Side-chain swaps in a minibinder against a DUF86 domain-containing protein

A long, positively charged arginine marks the site studied here on a bacterial DUF86 domain-containing protein. It shares a helix with methionine and leucine, close to a helical stretch rich in acidic residues. All structures and binding effects described here are computed, and none is measured.

Target sequence: MTQHEDVVRIRHMLRNAREAVAITAGKDFGHLKEDRILELALIRLIEVIGEAAARVSLSGQKQHSSIPWAQVIGMRNRLIHGYDQVDLSVLWDTVQEDLPPLIAELEKILERS

Starting binder sequence: SPDMFERLYPYAIIRELERRRREDGRDSVSEAELVRLYQRFAFEPVSAAEARRRLRENSDLFKRFGLVLGADGRYRLERRPER

Computed backbone of the complex, before any changes:
Amino acid sequence: MTQHEDVVRIRHMLRNAREAVAITAGKDFGHLKEDRILELALIRLIEVIGEAAARVSLSGQKQHSSIPWAQVIGMRNRLIHGYDQVDLSVLWDTVQEDLPPLIAELEKILERS
Amino acid sequence: SPDMFERLYPYAIIRELERRRREDGRDSVSEAELVRLYQRFAFEPVSAAEARRRLRENSDLFKRFGLVLGADGRYRLERRPER
């Protein structure tokens, strides 16, 4: 039962991480600086990824130690300083550099289940 | 991998140093103080020795955010042009 719930949460992480990468495809940092809707969408996707990660059981997190759970759970709070204070360059680099390897690890987990 | 989200550690430290410069007029920190900041902002508890190791491993990333070690052994944030 907990294992099935963990798979649901992991699938949720994967879906939202894929969406964040997809909506930035073919764009660059300049697009992000000029597009408030894109910024808000990425912030929300990051938040949902972290919330899903926080709901994975402790045993599930230990079982899948290739995922940096504490960092994924905490990334929203590190990226966002109040309602309108986001360092866009760090947000952009997180999506471009950290979400793809996270996606790869999540895919490996779900392939085995 | 252990390298995913590595930029979040130095980012939190850099923002605290920016706050100190803006609000308190502090323009530098010692290595010991930087180690304590790393421990404060780590996602999990870490020893001072582990924090020092992570600082050294992330030195290029800190430098890209503008943190530079001076000849006096103290770290300072360089002024960034895009700011």

The 83-residue binder meets the target mainly through its N-terminal loop, helix 1 and the loop after helix 2. Each step makes swaps in the binder and compares the variant with the baseline, the best design up to that point.

Binding after Tyr11His+Asp60Glu is predicted to be weaker. Binder Tyr11, in helix 1, rests against target Arg78, Asp87 and Val90, while Asp60, in helix 3, makes no lasting contact. The smaller histidine may cover less of that surface, but the variant cannot be placed reliably, and neither swap can be singled out.

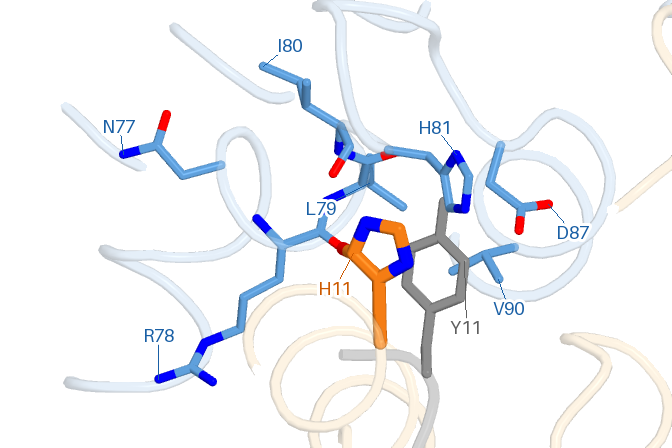
Tyr11His near target Arg78, Asp87 and Val90, with the old side chain gray, the new one orange and the target's residues blue. Here and below, any dashes link polar atoms that lie close in one sampled model; the description keeps to bonds found in a majority of the models.

With Met4Val+Glu44Asp, predicted binding comes out weaker than for the baseline. Both are loop positions: binder Met4 lies against target Pro68, Pro101 and Leu102, and binder Glu44 touches target Ala70. The variant's position is uncertain. Both replacements are shorter and may fail to reach these partners.

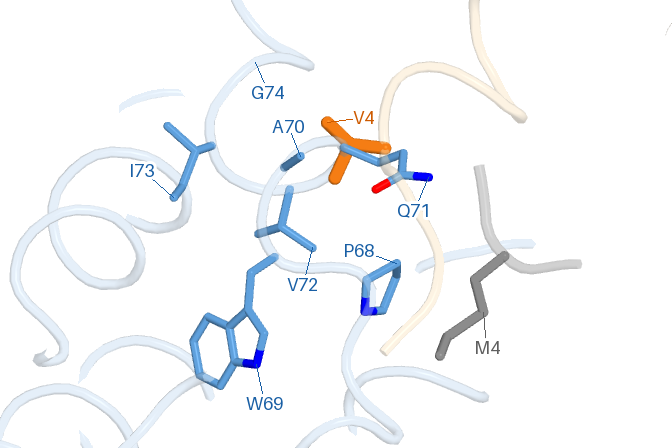
Met4Val overlaid on the baseline pose, near target Pro68, Gln71 and Val72.

The expectation is that Tyr9Phe+Ala42Ser weakens binding. Binder Tyr9, in helix 1, leans on and hydrogen-bonds to target Gln71, while loop residue Ala42 only grazes target Arg78. No dependable complex emerges. Phenylalanine keeps the ring but lacks the hydroxyl, so a lost hydrogen bond is a plausible cause, though serine may contribute.

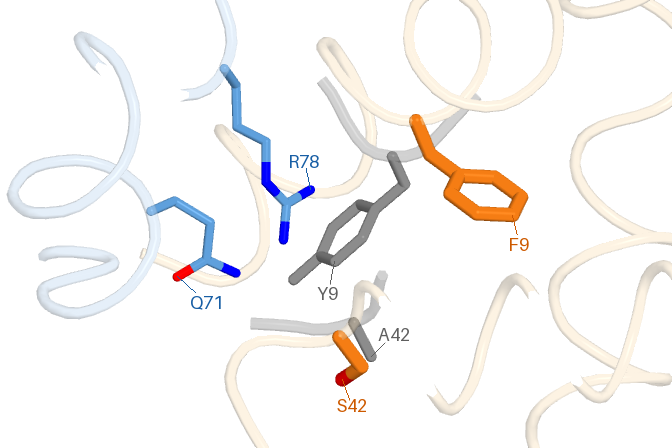
Tyr9Phe+Ala42Ser overlaid on the baseline pose, with target Gln71 and Arg78.

The Arg7Phe+Tyr9Phe+Phe43Leu variant appears, as modelled, to bind less strongly than the baseline. Binder Arg7, in helix 1, forms a salt bridge with target Asp98 and a hydrogen bond to the Asp93 backbone. Binder Phe43 covers target Ala70, Gln71, Gly74 and Arg78. The variant, which has no clear placement, gives up a charge, a hydroxyl and a broad loop ring together, and any could matter.

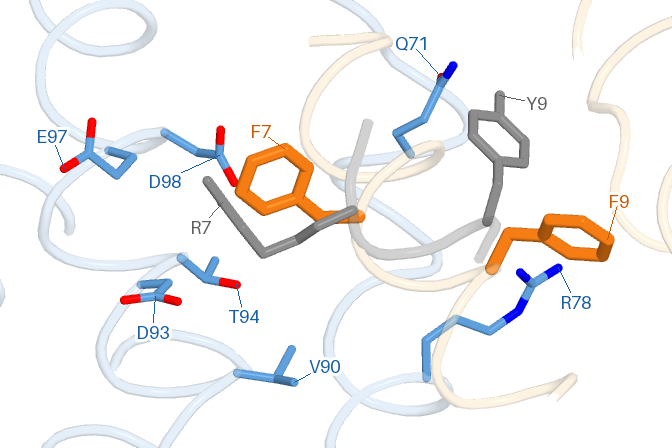
Arg7Phe and Tyr9Phe overlaid on the baseline pose, with target Gln71, Asp93, Glu97 and Asp98.

Binding after Phe5Arg+Phe43Tyr+Arg83Lys is computed to be weaker. Binder Phe5 reaches from the N-terminal loop into a largely nonpolar pocket that includes target Pro68, Val72, Met75, Leu99 and Leu102. Burying a charge there is probably costly, although the variant's geometry is unresolved. The added hydroxyl at position 43 and the change at the terminal Arg83, which has no stable partner here, cannot be judged separately.

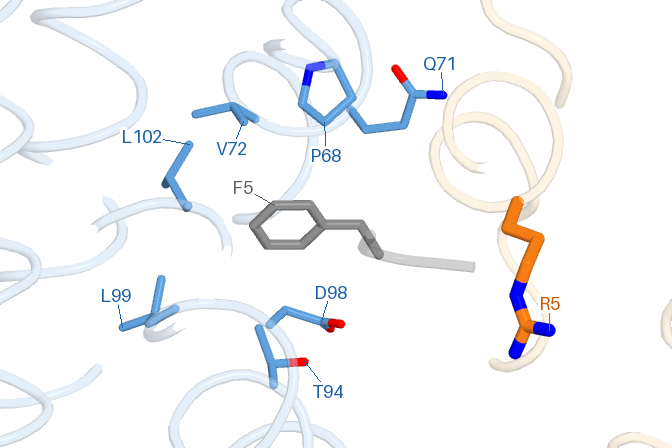
Phe5Arg overlaid on the baseline pose, among target Pro68, Val72, Leu99 and Leu102.

With Pro10Tyr+Tyr11His, predicted binding comes out stronger, and this variant becomes the baseline. Binder position 10 stays clear of the target, while His11 keeps target Asp87 and Val90 but lets go of Arg78. Salt bridges appear from binder Arg7 to target Glu97 and from binder Arg83 to target Asp93. Removing a proline may regularize helix 1. Since Tyr11His also featured in the first step, its effect seems to depend on the accompanying swap.

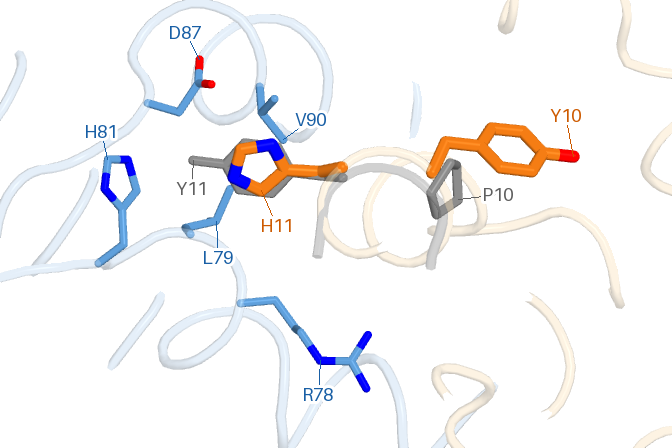
Pro10Tyr+Tyr11His beside target Arg78, Asp87 and Val90.

Val29Ile+Glu78Tyr is expected to weaken binding. Neither binder position, one in a loop and one in strand 2, engages the target before or after. Yet both new salt bridges vanish, along with a backbone hydrogen bond between binder Ser1 and target Ser66, which suggests an indirect shift in the binder.

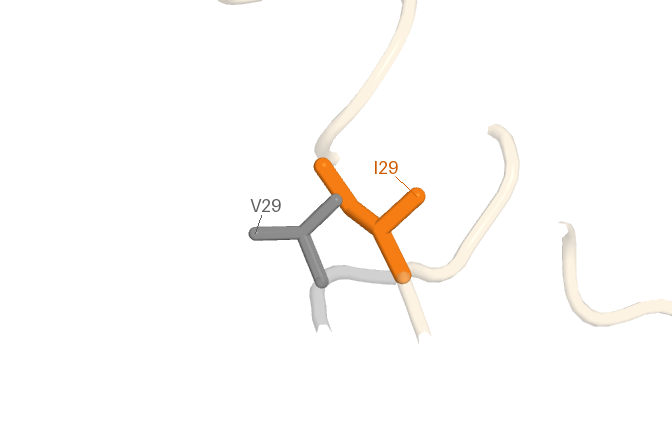
Val29Ile, with no target residue near enough to draw.

The Ile14Glu+Arg22Glu+Asp60Glu variant is predicted to bind far more strongly and becomes the baseline. None of the old side chains holds the target, and the new Glu14, in helix 1, sits near target Asp87, normally an unfavorable pairing of like charges. Elsewhere, binder Arg80 gains a salt bridge to Asp87, and binder Arg83 a hydrogen bond to target Ser89. These may account for some of the gain, but no single swap can be credited.

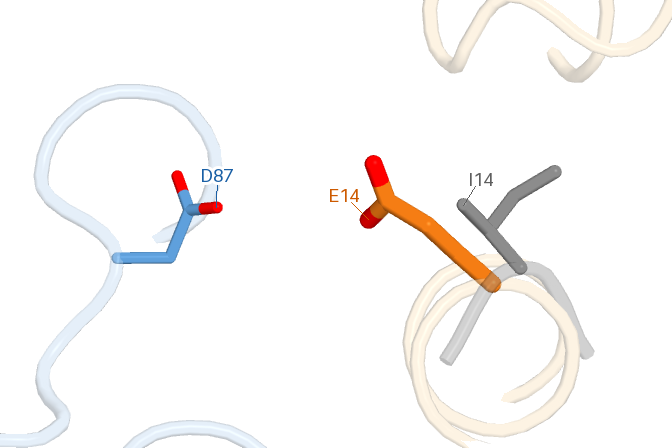
Ile14Glu next to target Asp87.

Binding after Ser28Thr+Asn58His is predicted to be far weaker. Binder Ser28, in a loop, and Asn58, in helix 3, have no persistent target partners, and the variant cannot be positioned with confidence. The contacts offer no explanation.

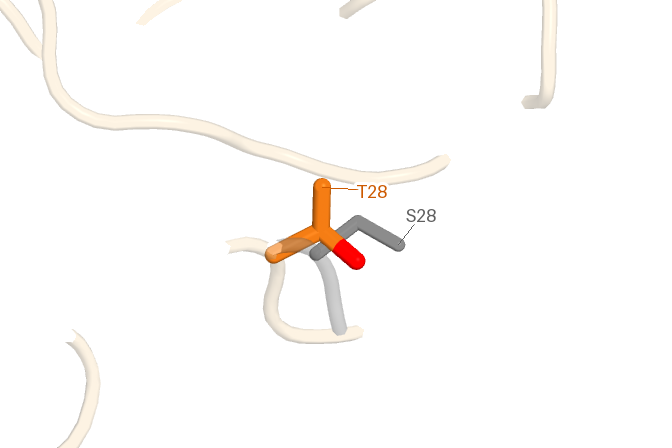
Ser28Thr overlaid on the baseline pose, with no target residue in range.

With Ser30Ala+Ser59Pro, computed binding comes out far weaker than for the baseline. Both positions remain off the interface, but binder Phe65 leaves target Val90, and binder Arg64 and Arg80 lose salt bridges to target Glu97 and Asp87, respectively. Proline lacks a backbone amide hydrogen and may distort helix 3, displacing the residues that follow.

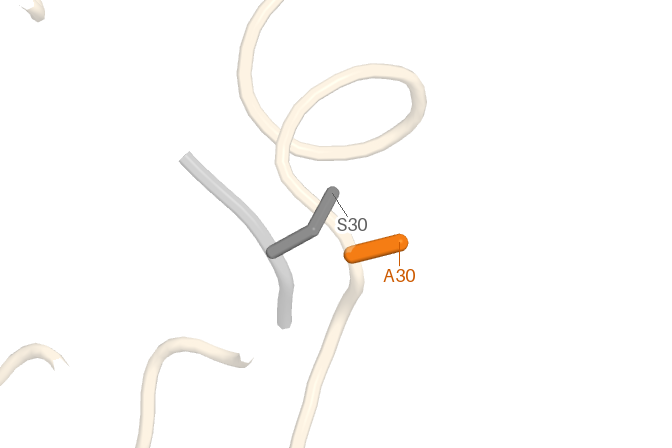
Ser30Ala, with no target residue close by.

The expectation is that Ser28Thr+Ser59Pro+Glu78Tyr greatly weakens binding. None of these binder positions meets the target in either form. The same Arg64 and Arg80 salt bridges break, consistent with a disturbance from the proline, although the other swaps may share the blame.

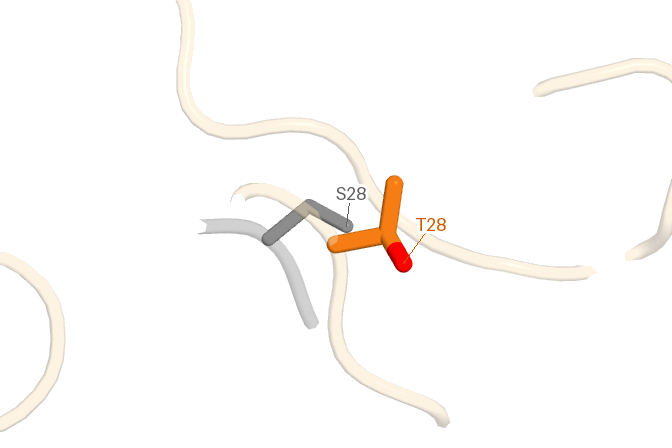
Ser28Thr, with no target residue near enough to show.

The Asn58His+Glu78Tyr variant appears, as modelled, to bind much less strongly than the baseline. Again the effect looks indirect, as binder Phe65 leaves target Val90 and binder Arg80 releases target Asp87. Binder Glu14 also moves away from Asp87, so easing that repulsion is apparently not enough to compensate.

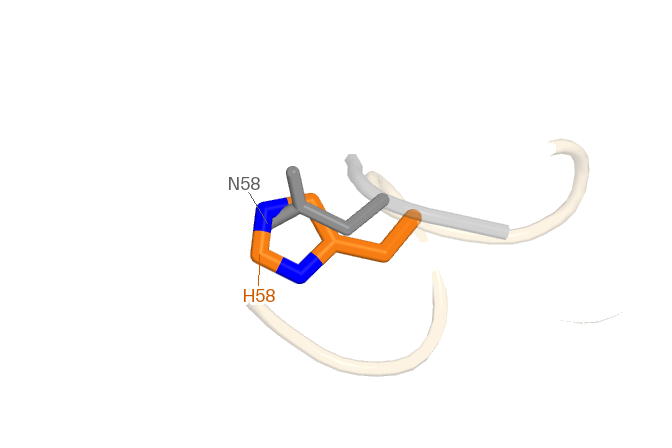
Asn58His with the earlier binder overlaid on the new pose and no target residue in range.

Binding after Ser30Ala+Gly66Arg is predicted to be about the same, and the baseline stands. Neither the loop position nor position 66, in strand 1, reaches the target. Binder His11 gains a hydrogen bond to the target Arg78 backbone, binder Arg83 gains a backbone hydrogen bond with target Lys33, and binder Arg64 switches from target Glu97 to Asp87. Binder Glu14 withdraws from Asp87, while Arg7 loses its bridge to Glu97. Gains and losses may roughly cancel.

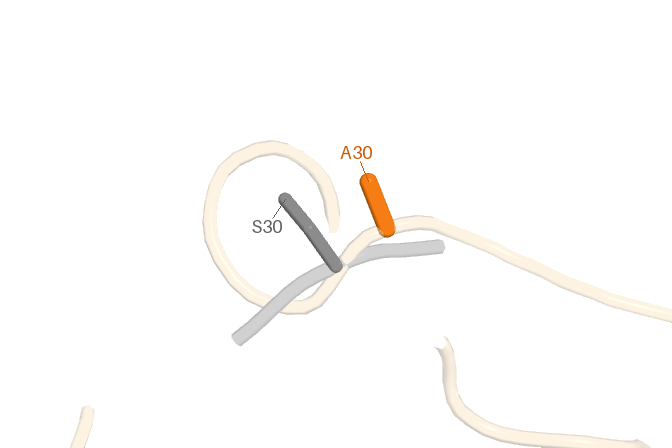
Ser30Ala, with no target residue near enough to draw.

With Tyr9Glu+Phe43Glu, predicted binding comes out far weaker than for the baseline. The binder loses both rings that lie against target Gln71, and no trustworthy arrangement results. Glutamate might in principle pair with target Arg78, but it seems a poor substitute for a flat ring over target Ala70 and Gly74.

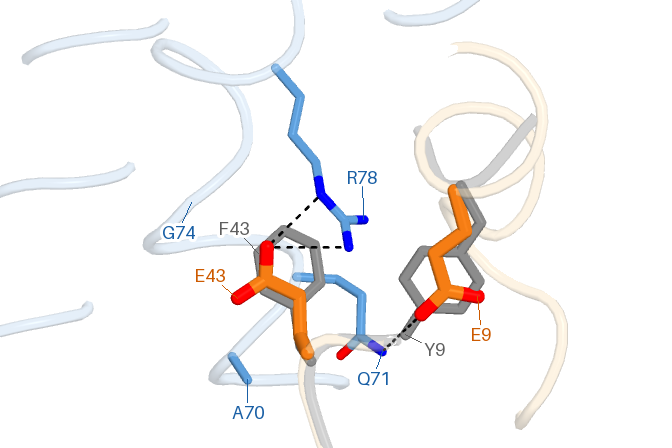
Tyr9Glu+Phe43Glu with target Ala70, Gln71, Gly74 and Arg78.

Leu8Thr+Arg80Val is expected to weaken binding sharply. Binder Leu8, in helix 1, nestles against target Met75, Arg78 and Leu79, and loop residue Arg80 pairs with target Asp87. The variant's placement is unreliable. Threonine is shorter and more polar than leucine, and valine cannot form a salt bridge, so either loss could be responsible.

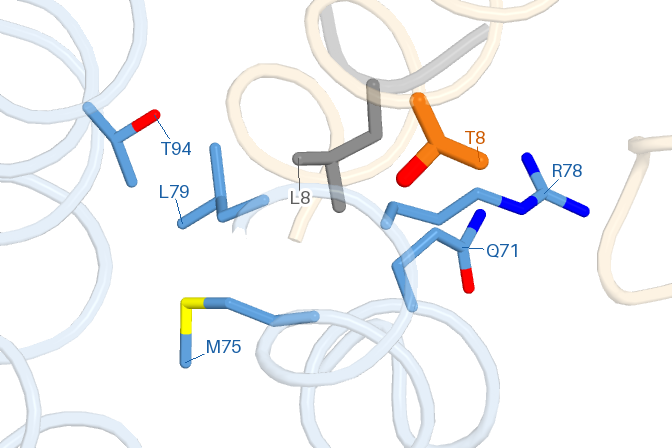
Leu8Thr overlaid on the baseline pose, near target Met75, Arg78 and Leu79.

The Ser28Thr+Asn58His+Ser59Pro variant is computed to bind far less strongly than the baseline. The swapped residues stay away from the target, yet binder Phe65 and Arg80 again lose target Val90 and Asp87. The pattern suggests that helix 3 helps position the binder's C-terminal portion.

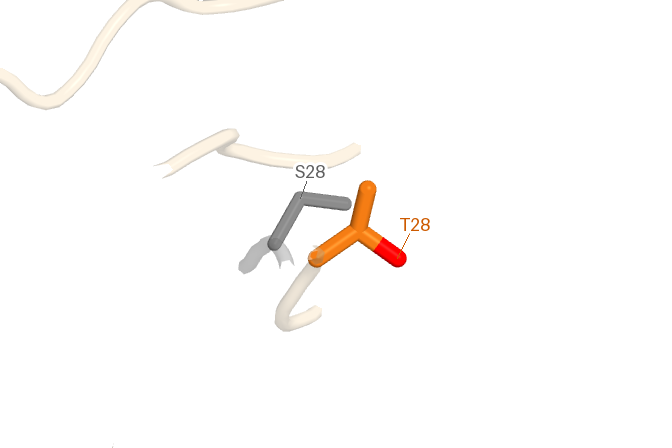
Ser28Thr, with no target residue close by.

Binding after Arg15Ser+Phe43Val+Arg80Lys is predicted to be far weaker. Binder Arg15, in helix 1, touches target His81, which serine is probably too short to reach. Valine offers less surface than Phe43 to the patch around target Gly74, while lysine retains the charge that pairs with target Asp87. With the variant's position unsettled, these effects remain inseparable.

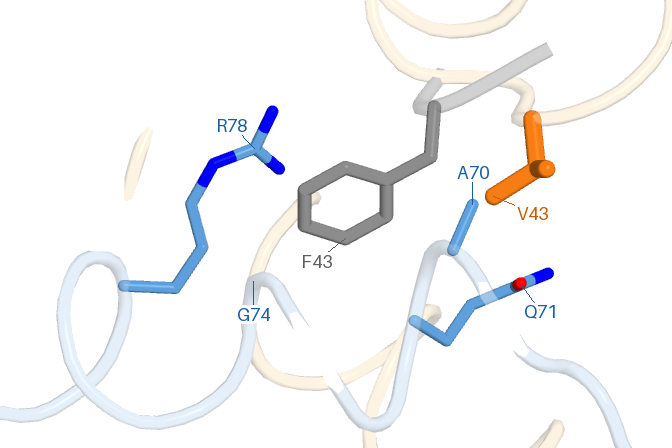
Phe43Val overlaid on the baseline pose, with target Ala70, Gln71, Gly74 and Arg78.

With Ser28Thr+Gly66Arg, predicted binding comes out stronger, and this variant becomes the baseline. Neither new side chain contacts the target. As in the earlier Gly66Arg variant, binder His11 bonds to the target Arg78 backbone, Arg64 moves to target Asp87, Glu14 withdraws from it, and Arg7 releases target Glu97's charge. Arg66 may drive this shared rearrangement, but the contacts do not explain why only this pairing improves. Ser28Thr, present in several poor variants, is evidently tolerable here.

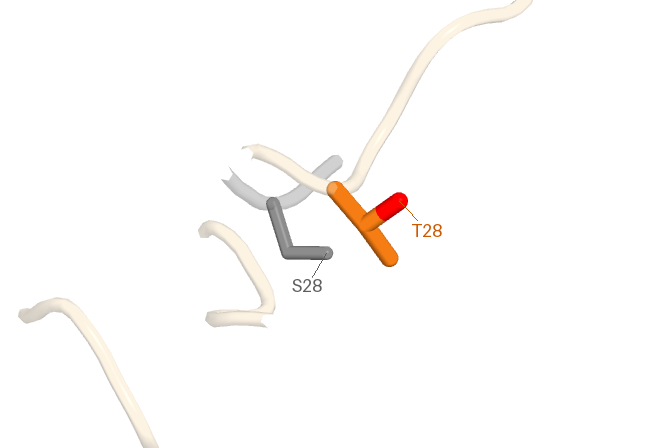
Ser28Thr, with no target residue in range.

The expectation is that Arg7Tyr+Ala12Gly greatly weakens binding. Binder Arg7 lies along target Val90, Asp93 and Glu97 and pairs with Asp98, while binder Ala12 touches target Arg78. The variant finds no convincing placement. Tyrosine removes the positive charge facing an acidic patch, and glycine removes a methyl group and may loosen helix 1.

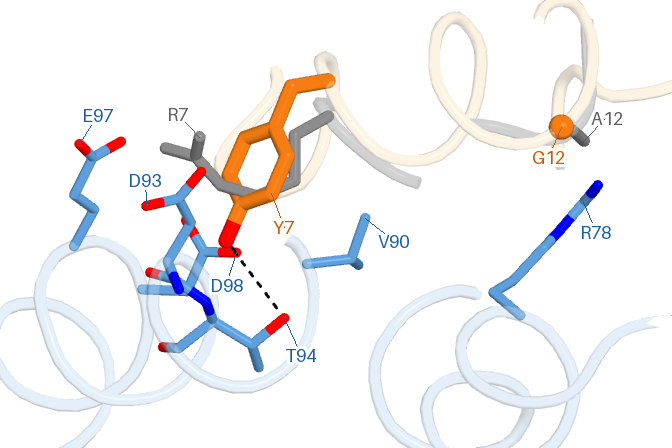
Arg7Tyr+Ala12Gly with target Arg78, Asp93, Glu97 and Asp98.

The best design overall carries Pro10Tyr+Tyr11His+Ile14Glu+Arg22Glu+Ser28Thr+Asp60Glu+Gly66Arg. It is predicted to bind far more strongly than the starting design, with a confidently modelled interface.

Final binder sequence: SPDMFERLYYHAIERELERRREEDGRDTVSEAELVRLYQRFAFEPVSAAEARRRLRENSELFKRFRLVLGADGRYRLERRPER

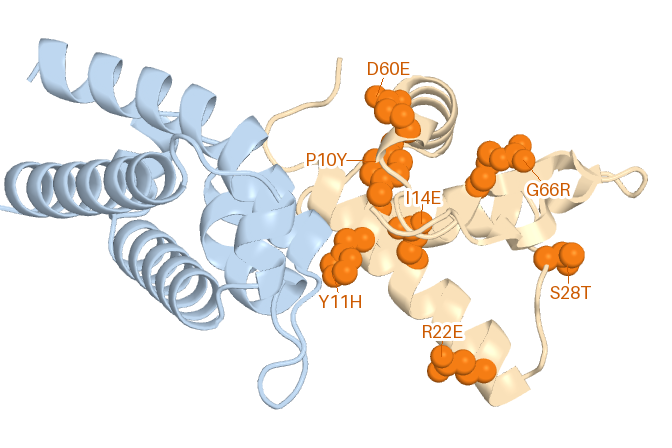
The whole final complex, with the target pale blue, the binder pale orange and side chains that differ from the start as orange spheres.

The predictions favor a nonpolar center, with binder Phe5 in the pocket around target Val72, Met75 and Leu102, Met4 beside it, and Leu8 against target Met75 and Leu79. They favor rings around target Gln71, namely a hydrogen-bonding Tyr9 and a Phe43 that also covers target Gly74 and Arg78. Binder His11, Ala12 and Phe41 complete the surroundings of Arg78. At the rim, the preference is for long, positive side chains, with binder Arg7, Arg64 and Arg83 facing target Asp98, Asp87 and Asp93, respectively, and binder Arg15 reaching target His81.

The predictions disfavor variants that shrink the central side chains or give them a charge, or that strip the charge from binder Arg7. They also disfavor those carrying Asn58His, Ser59Pro or Glu78Tyr, although these binder positions lie off the interface. Because every step combines swaps, these preferences are inferences, and the predicted gains come from leaving the nonpolar center intact while changing residues at its edge and beyond.